Shaping a minibinder against the RNA polymerase sigma-70 factor

The surface this binder covers is mostly helical, with hydrophobic patches bordered by charged side chains. It belongs to the DNA-directed RNA polymerase sigma-70 factor from Alphaproteobacteria. All structures and outcomes here are computed, and none has been measured.

Target sequence: MSDQFADDIIAFLPNLRRFAISLCRSPDTADDLVQITVERAFAARHQFTPDTRLDAWLFRILRNAWIDMTRRTKTRGTQIDIDDAPEAKTVDGTQVTETSLMLTAAKQAIDTLPEEQRDVILLICAEELSYKEASEVLGTPIGTVMSRLSRARLAIAKKLGINPKPARSSGSQGDS

Starting binder, 77 residues: MSKEEQFEKIQEELIKLYKQGKIDIFEVRLLLHLFSWAFFGIDIKKEIDFSIEDLVKDDKEKSEKYYKKIIEKAKKN

Backbone model:
Amino acid sequence: MSDQFADDIIAFLPNLRRFAISLCRSPDTADDLVQITVERAFAARHQFTPDTRLDAWLFRILRNAWIDMTRRTKTRGTQIDIDDAPEAKTVDGTQVTETSLMLTAAKQAIDTLPEEQRDVILLICAEELSYKEASEVLGTPIGTVMSRLSRARLAIAKKLGINPKPARSSGSQGDS
Amino acid sequence: MSKEEQFEKIQEELIKLYKQGKIDIFEVRLLLHLFSWAFFGIDIKKEIDFSIEDLVKDDKEKSEKYYKKIIEKAKKN
């Protein structure tokens, strides 16, 4: 009963779930997404190249499944869930603090990022992948990954009202 | 209040919210990384309390059976 492919996927399930929660912003939807991702991985296991990164492959499957779920909802935009009016945004009853306002603003800033920038910041900052690993997951040149991260950080800091100035910025102009 | 004290308060609040189940470890890491960069210009978080990693390990062990159920379902399909 040794199924190394299944064991390797089990090792990544916590990471998959965390990424799914960040995309969906709903634990229930994220659990569905993880299940779909694992099902698709098993259905396509013959397409996986053993000497390549399984985590990159799984994250890609997960991201594609999320796009399909979102596109399905959008493609059937006239399909209105009359039973389920989207009113989950009225779940506030929580006390508001300065820190909670900053955390809410940070989450909103992440939500407003272009999708490509959001993908990079989630993989690098939340999943702590290296620039190279994120480049492999996204199929994007590493220089593009780095520039997208920089832009995402600046956009978020601006929304938070924080000026991120490195104390050791070299303003020297040692020209010729 | 110094920037170090402000960051420590943010860190404490994030850990509190995580223990309450209001945010996950993904959000904790992401937000600490963002605030560390914003306050100090650090790309890598050096002052993150590593006890957060121990909390995550404990949650992993408790949820191992849950993940195995997901895999068993997937193998059936």

At the start, binder helix 2 lays L30, L34 and F35 against target hydrophobics including L103, I110, I121 and I156, while helix 4 rests on the target's N-terminal region. Each mutant is compared with the reference, meaning the best design so far. Replacements always refer to the binder.

If the binder is given F35W+D43Y, it is expected to bind the target worse. Binder F35 sits among target M102, L103, L160 and I162, and loop residue D43 pairs with target R153. A bulkier ring and a lost charge could both hurt, but the mutant cannot be placed reliably, so its contacts are unknown.

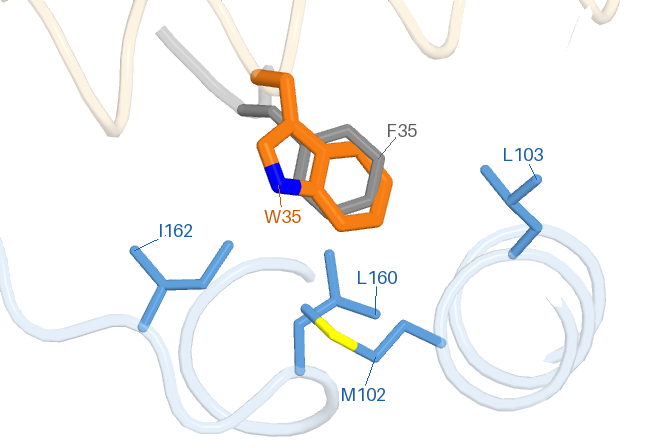
F35W by target M102, L103, L160 and I162, with the old side chain gray, the new one orange and target residues blue. Throughout, dashed lines are the polar contacts of just the one model drawn; the description keeps to bonds found in a majority of the models.

Next to the reference, the F26L+A38R+V56W+Y66G mutant is predicted to bind worse. Originally, binder F26 lies against target R18, S22, L122 and A126, A38 meets target I162, V56 grazes target R18, and Y66 hydrogen-bonds to target D31. Again no trustworthy pose emerges to show which change matters, and the starting design remains the reference.

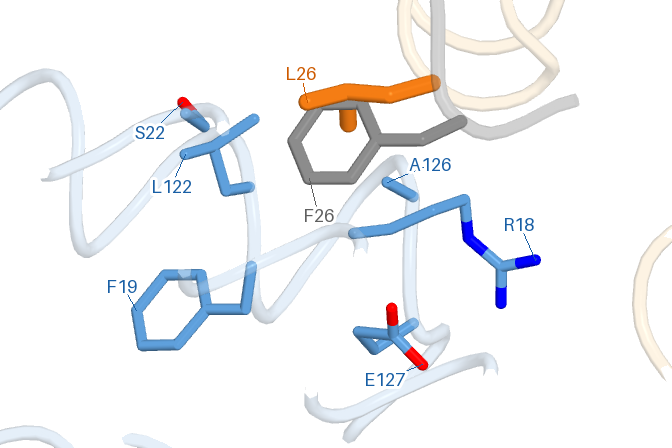
F26L near target R18, S22, L122 and A126.

The predicted binding verdict on D24N+I25V+V56E+Y67L is steady. Binder position 24 still grazes target I21, positions 25 and 56 draw away from target R18, and L67 keeps target L13 and P14 but not R17. Elsewhere, binder R29 gains a hydrogen bond to the target A126 backbone, while binder K75 loses its salt bridge to target D3. These changes may cancel, and none is kept.

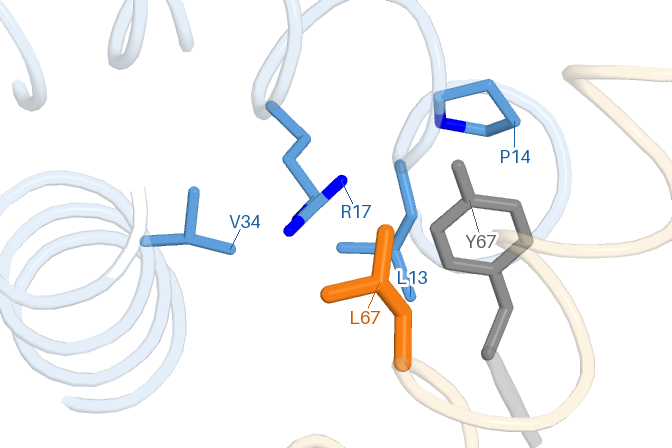
Y67L beside target L13, P14 and R17.

The modeled complex suggests that D49S+I70Y tightens binding relative to the reference. On helix 4, I70 rested on target V38, whereas tyrosine lies against target V34 and Q35 and hydrogen-bonds to target D31. A ring with a polar tip seems to suit this mixed surface. Loop position 49 makes no lasting contact either way, so Y70 is the likelier contributor, though it is not tested alone. Both replacements carry forward.

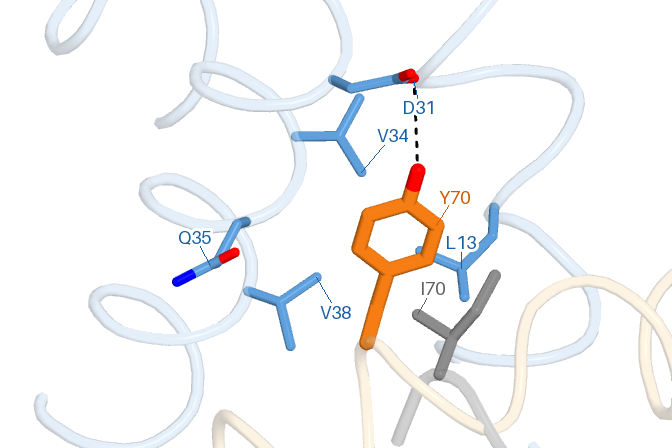
I70Y with target D31, V34, Q35 and V38.

As a result of L34T+W37F+F39L+E47D, predicted affinity is gained. The three replaced side chains on helix 2 all shrink: T34 keeps target I156 but gives up I110 and I121, F37 keeps target R153 but not L154, and L39 still meets target I162. Loop position 47 stays out of contact. The contacts do not explain the gain, although a slimmer helix might seat more easily. This becomes the reference.

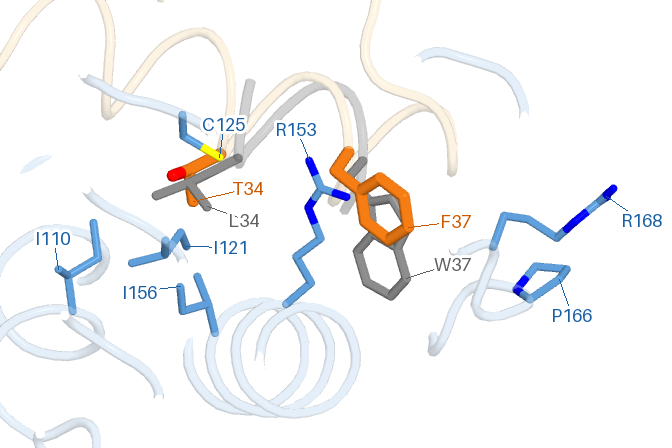
L34T+W37F among target I110, I121, R153 and I156.

Given E8K+F26S, the binder is predicted to bind the target better. On helix 2, serine stays against target R18, as phenylalanine did, and adds a hydrogen bond to target E127. A small hydroxyl group plausibly fits this charged rim better than an oily ring. Position 8, on helix 1, has no stable contact before or after, but its charge reversal could matter at a distance. Both are kept.

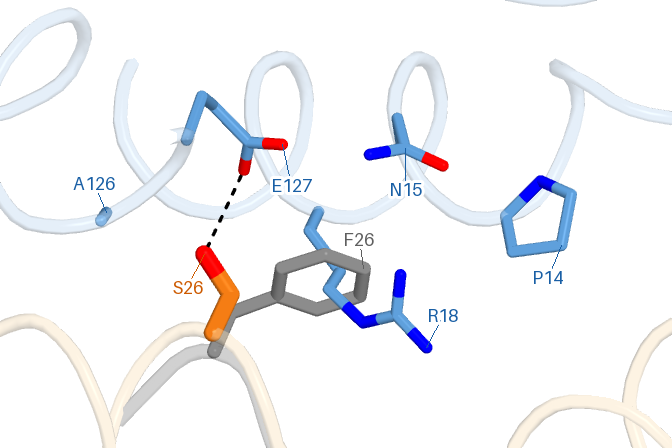
F26S near target N15, R18, A126 and E127.

Compared with the reference, H33A+Y67L is predicted to bind far worse. Binder H33, on helix 2, touched target C125 and hydrogen-bonded to E128. Alanine meets target C125 and A126 but cannot make that bond, and L67 retains only target L13. Since Y67L appeared earlier in a neutral mutant, suspicion falls mainly on losing the histidine. The reference stands.

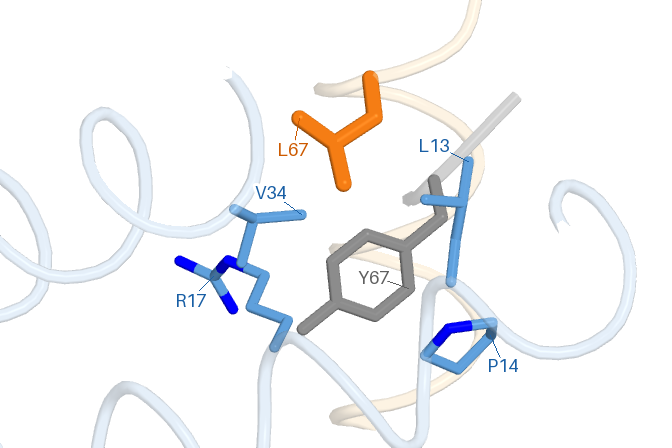
Y67L with target L13, P14, R17 and V34.

For K16R+A38V, the computed binding verdict is about even. Binder A38, on helix 2, only skimmed the target, and valine settles against target A157 and I162. On helix 1, position 16 loses a glancing contact with target Q95. The added packing brings no clear net benefit, and neither replacement is kept.

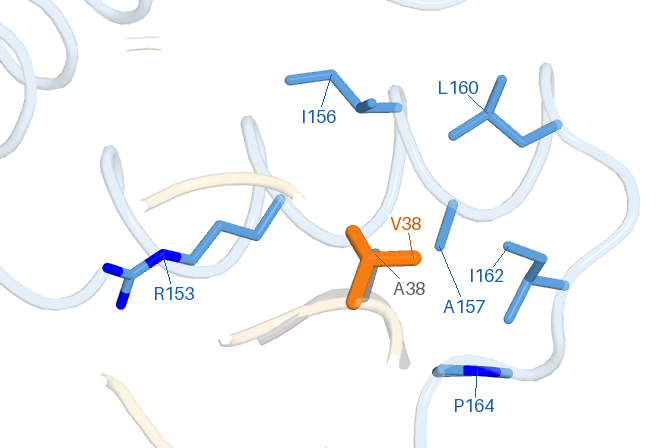
A38V facing target I156, A157, L160 and I162.

The modeled complex suggests that F37L+F40Y loosens binding greatly. Leucine still meets target R153, and position 40, also on helix 2, stays out of contact, but binder D43 loses its salt bridge to R153. A flat ring may lie against arginine better than a branched side chain does, though the contacts hardly account for so large a drop. The pair is discarded.

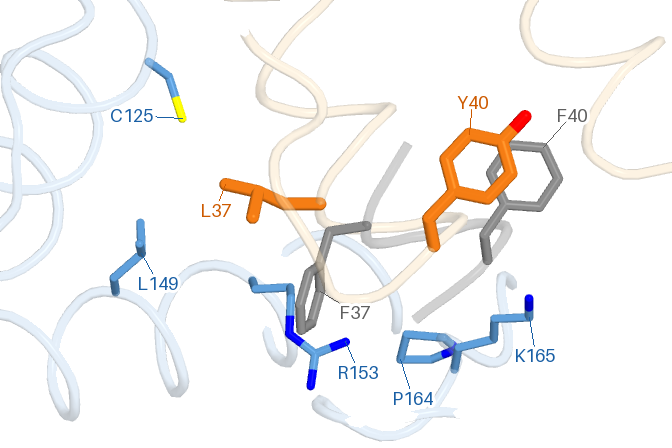
F37L+F40Y near target C125, L149, R153 and P164.

With F37I+Y67W, predicted affinity is lost. Isoleucine keeps the contact with target R153. Tryptophan keeps target L13, P14 and R17 and adds V34, while binder Y66 loses its hydrogen bond to target D31. This again fits a preference for an aromatic at 37, although the bulky W67 may share the blame. The reference is unchanged.

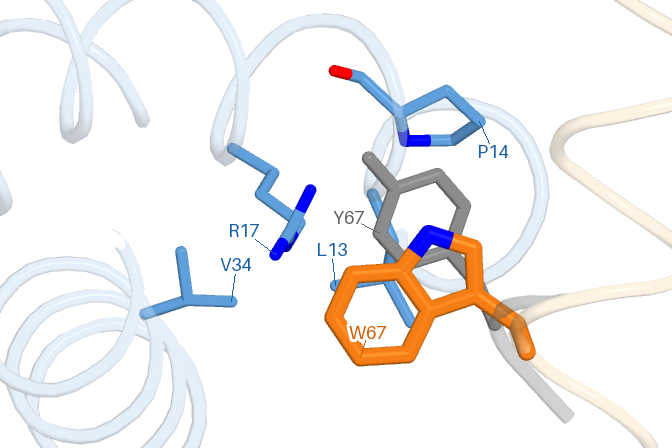
Y67W beside target L13, P14, R17 and V34.

If the binder receives A38I+K73L, it is predicted to bind better. Where alanine made only light contact, isoleucine presses on target I156, A157 and I162. Valine did not pack against I156, so the extra reach into this hydrophobic patch may matter. On helix 4, position 73 lets go of target Q35.

The pose also shifts. Binder D24 gains a salt bridge to target R18, binder S26 a hydrogen bond to target N15, and binder K45 one to the target E128 backbone. Binder R29 escapes the like charge of target R18, while binder D43 and Y66 lose their polar links to target R153 and D31. The gain may belong to this whole rearrangement, and both replacements enter the reference.

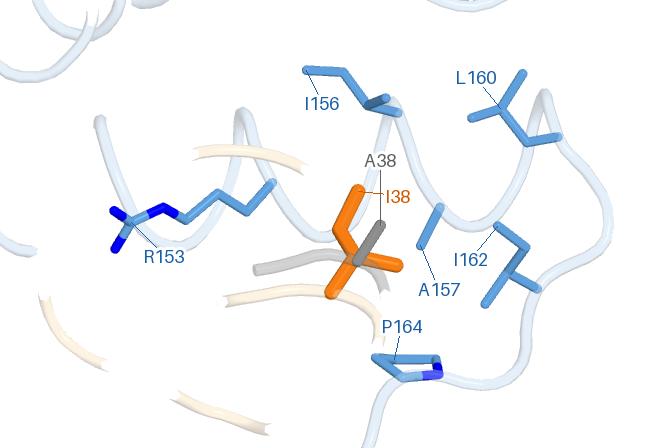
A38I facing target I156, A157, L160 and I162.

Next to this reference, S26N+R29H+F35W+K46Y is expected to bind far worse. On helix 2, H29 lacks arginine's salt bridge to target E128, and W35 trades target L103 for I162, which binder L39 no longer touches. N26 exchanges the hydrogen bond to target N15 for others to R18 and the A126 backbone, and loop residue Y46 just brushes target S130. The lost charge pair and the larger ring are plausible causes. Nothing is kept.

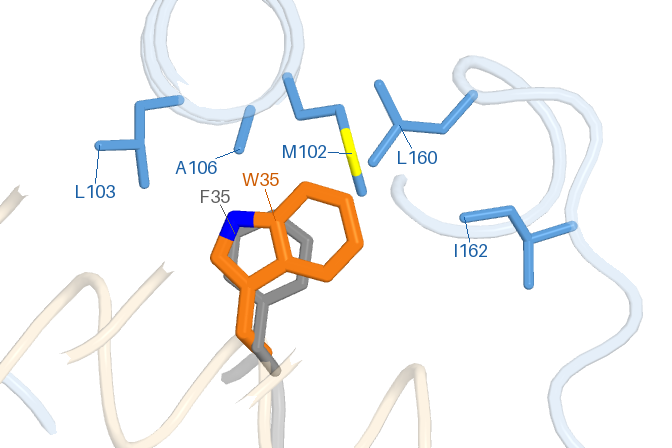
F35W among target M102, L103, A106, L160 and I162.

The predicted binding verdict on I10V+A74V is a change for the worse. Binder position 10, on helix 1, grazes target T99, M102 and L103 with either side chain. On helix 4, the backbone hydrogen bond from A74 to target K165 disappears, and binder I38 also comes away from target I156. Valine is less comfortable in a helix than alanine, which could disturb this end of the binder. The reference stays.

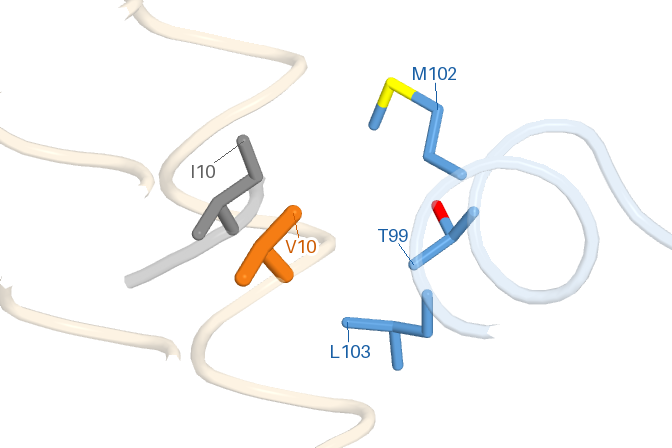
I10V near target T99, M102 and L103.

The modeled complex suggests that K9E+Y67L loosens binding. On helix 1, glutamate turns a faint contact with target T99 into a hydrogen bond, and position 67 now has no lasting target contact with either residue. The contacts leave the loss unexplained, and the mutant is dropped.

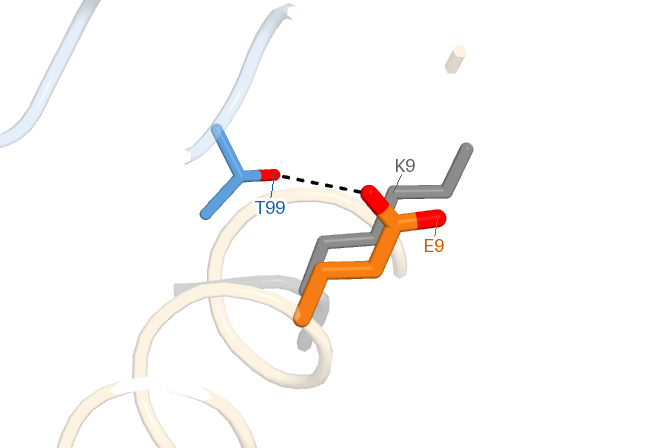
K9E beside target T99.

As a result of I10V+D24N, computed affinity is lost. Neutral N24 only brushes target R18, where the loop's aspartate formed a salt bridge. D24N was tolerated in an earlier mutant, when there was no such bridge to lose, so its cost may depend on the pose. However, V10 gives up a faint contact with target M102, and both mutants carrying it fare worse. Neither replacement is kept.

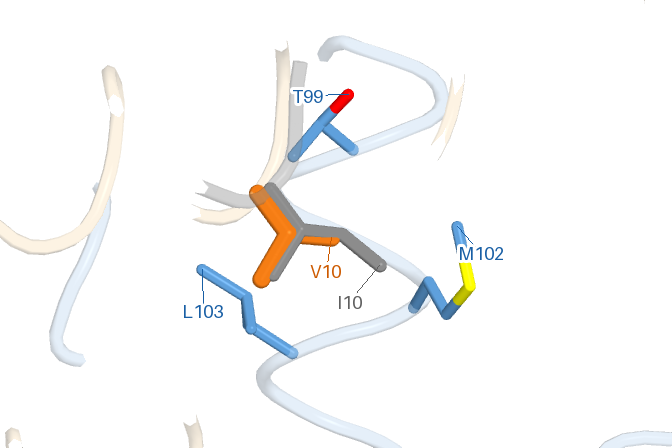
I10V with target T99, M102 and L103.

Given R29L+G41W, the binder is expected to bind far worse. Leucine retains target A126 but loses the salt bridge to E128. Tryptophan brings loop position 41 into contact with target R153, and the pose shifts, separating binder S26 from target N15 and binder I38 from target A157. Both mutants that remove R29 fare very badly, which suggests its charge matters, although replacing a flexible glycine could also strain the loop. The reference holds.

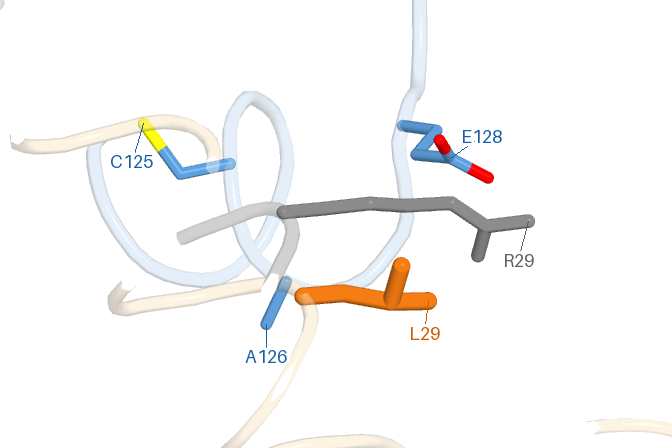
R29L near target C125, A126 and E128.

The best design overall is E8K+F26S+L34T+W37F+A38I+F39L+E47D+D49S+I70Y+K73L. It is predicted to bind far better than the start, with a confidently modeled interface.

Final sequence: MSKEEQFKKIQEELIKLYKQGKIDISEVRLLLHTFSFILFGIDIKKDISFSIEDLVKDDKEKSEKYYKKYIELAKKN

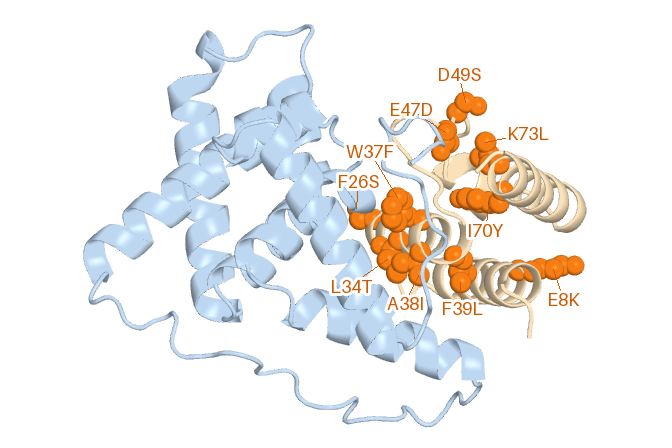
The whole final complex, with the target pale blue, the binder pale orange and side chains that differ from the start as orange spheres.

The predictions favor a binder whose helix 2 carries the interface with well-sized hydrophobic side chains. That means leucine at 30 against target I110, I121 and L122, phenylalanine at 35 against target M102, L103, A106 and L160, an aromatic at 37 against target R153, and isoleucine at 38 reaching target I156, A157 and I162. The smaller T34 and L39 suffice alongside them.

Around that core, they favor matched polar groups: binder D24 with target R18, S26 with target N15 and E127, E27 with target K107, and both R29 and H33 with target E128, whose backbone also bonds to binder K45. They disfavor tryptophan at 35 or 41, aliphatic residues at 37, valine at 10, and removing the polar partners of target R18 and E128. Every mutant combines replacements, so each of these single-position preferences remains an inference.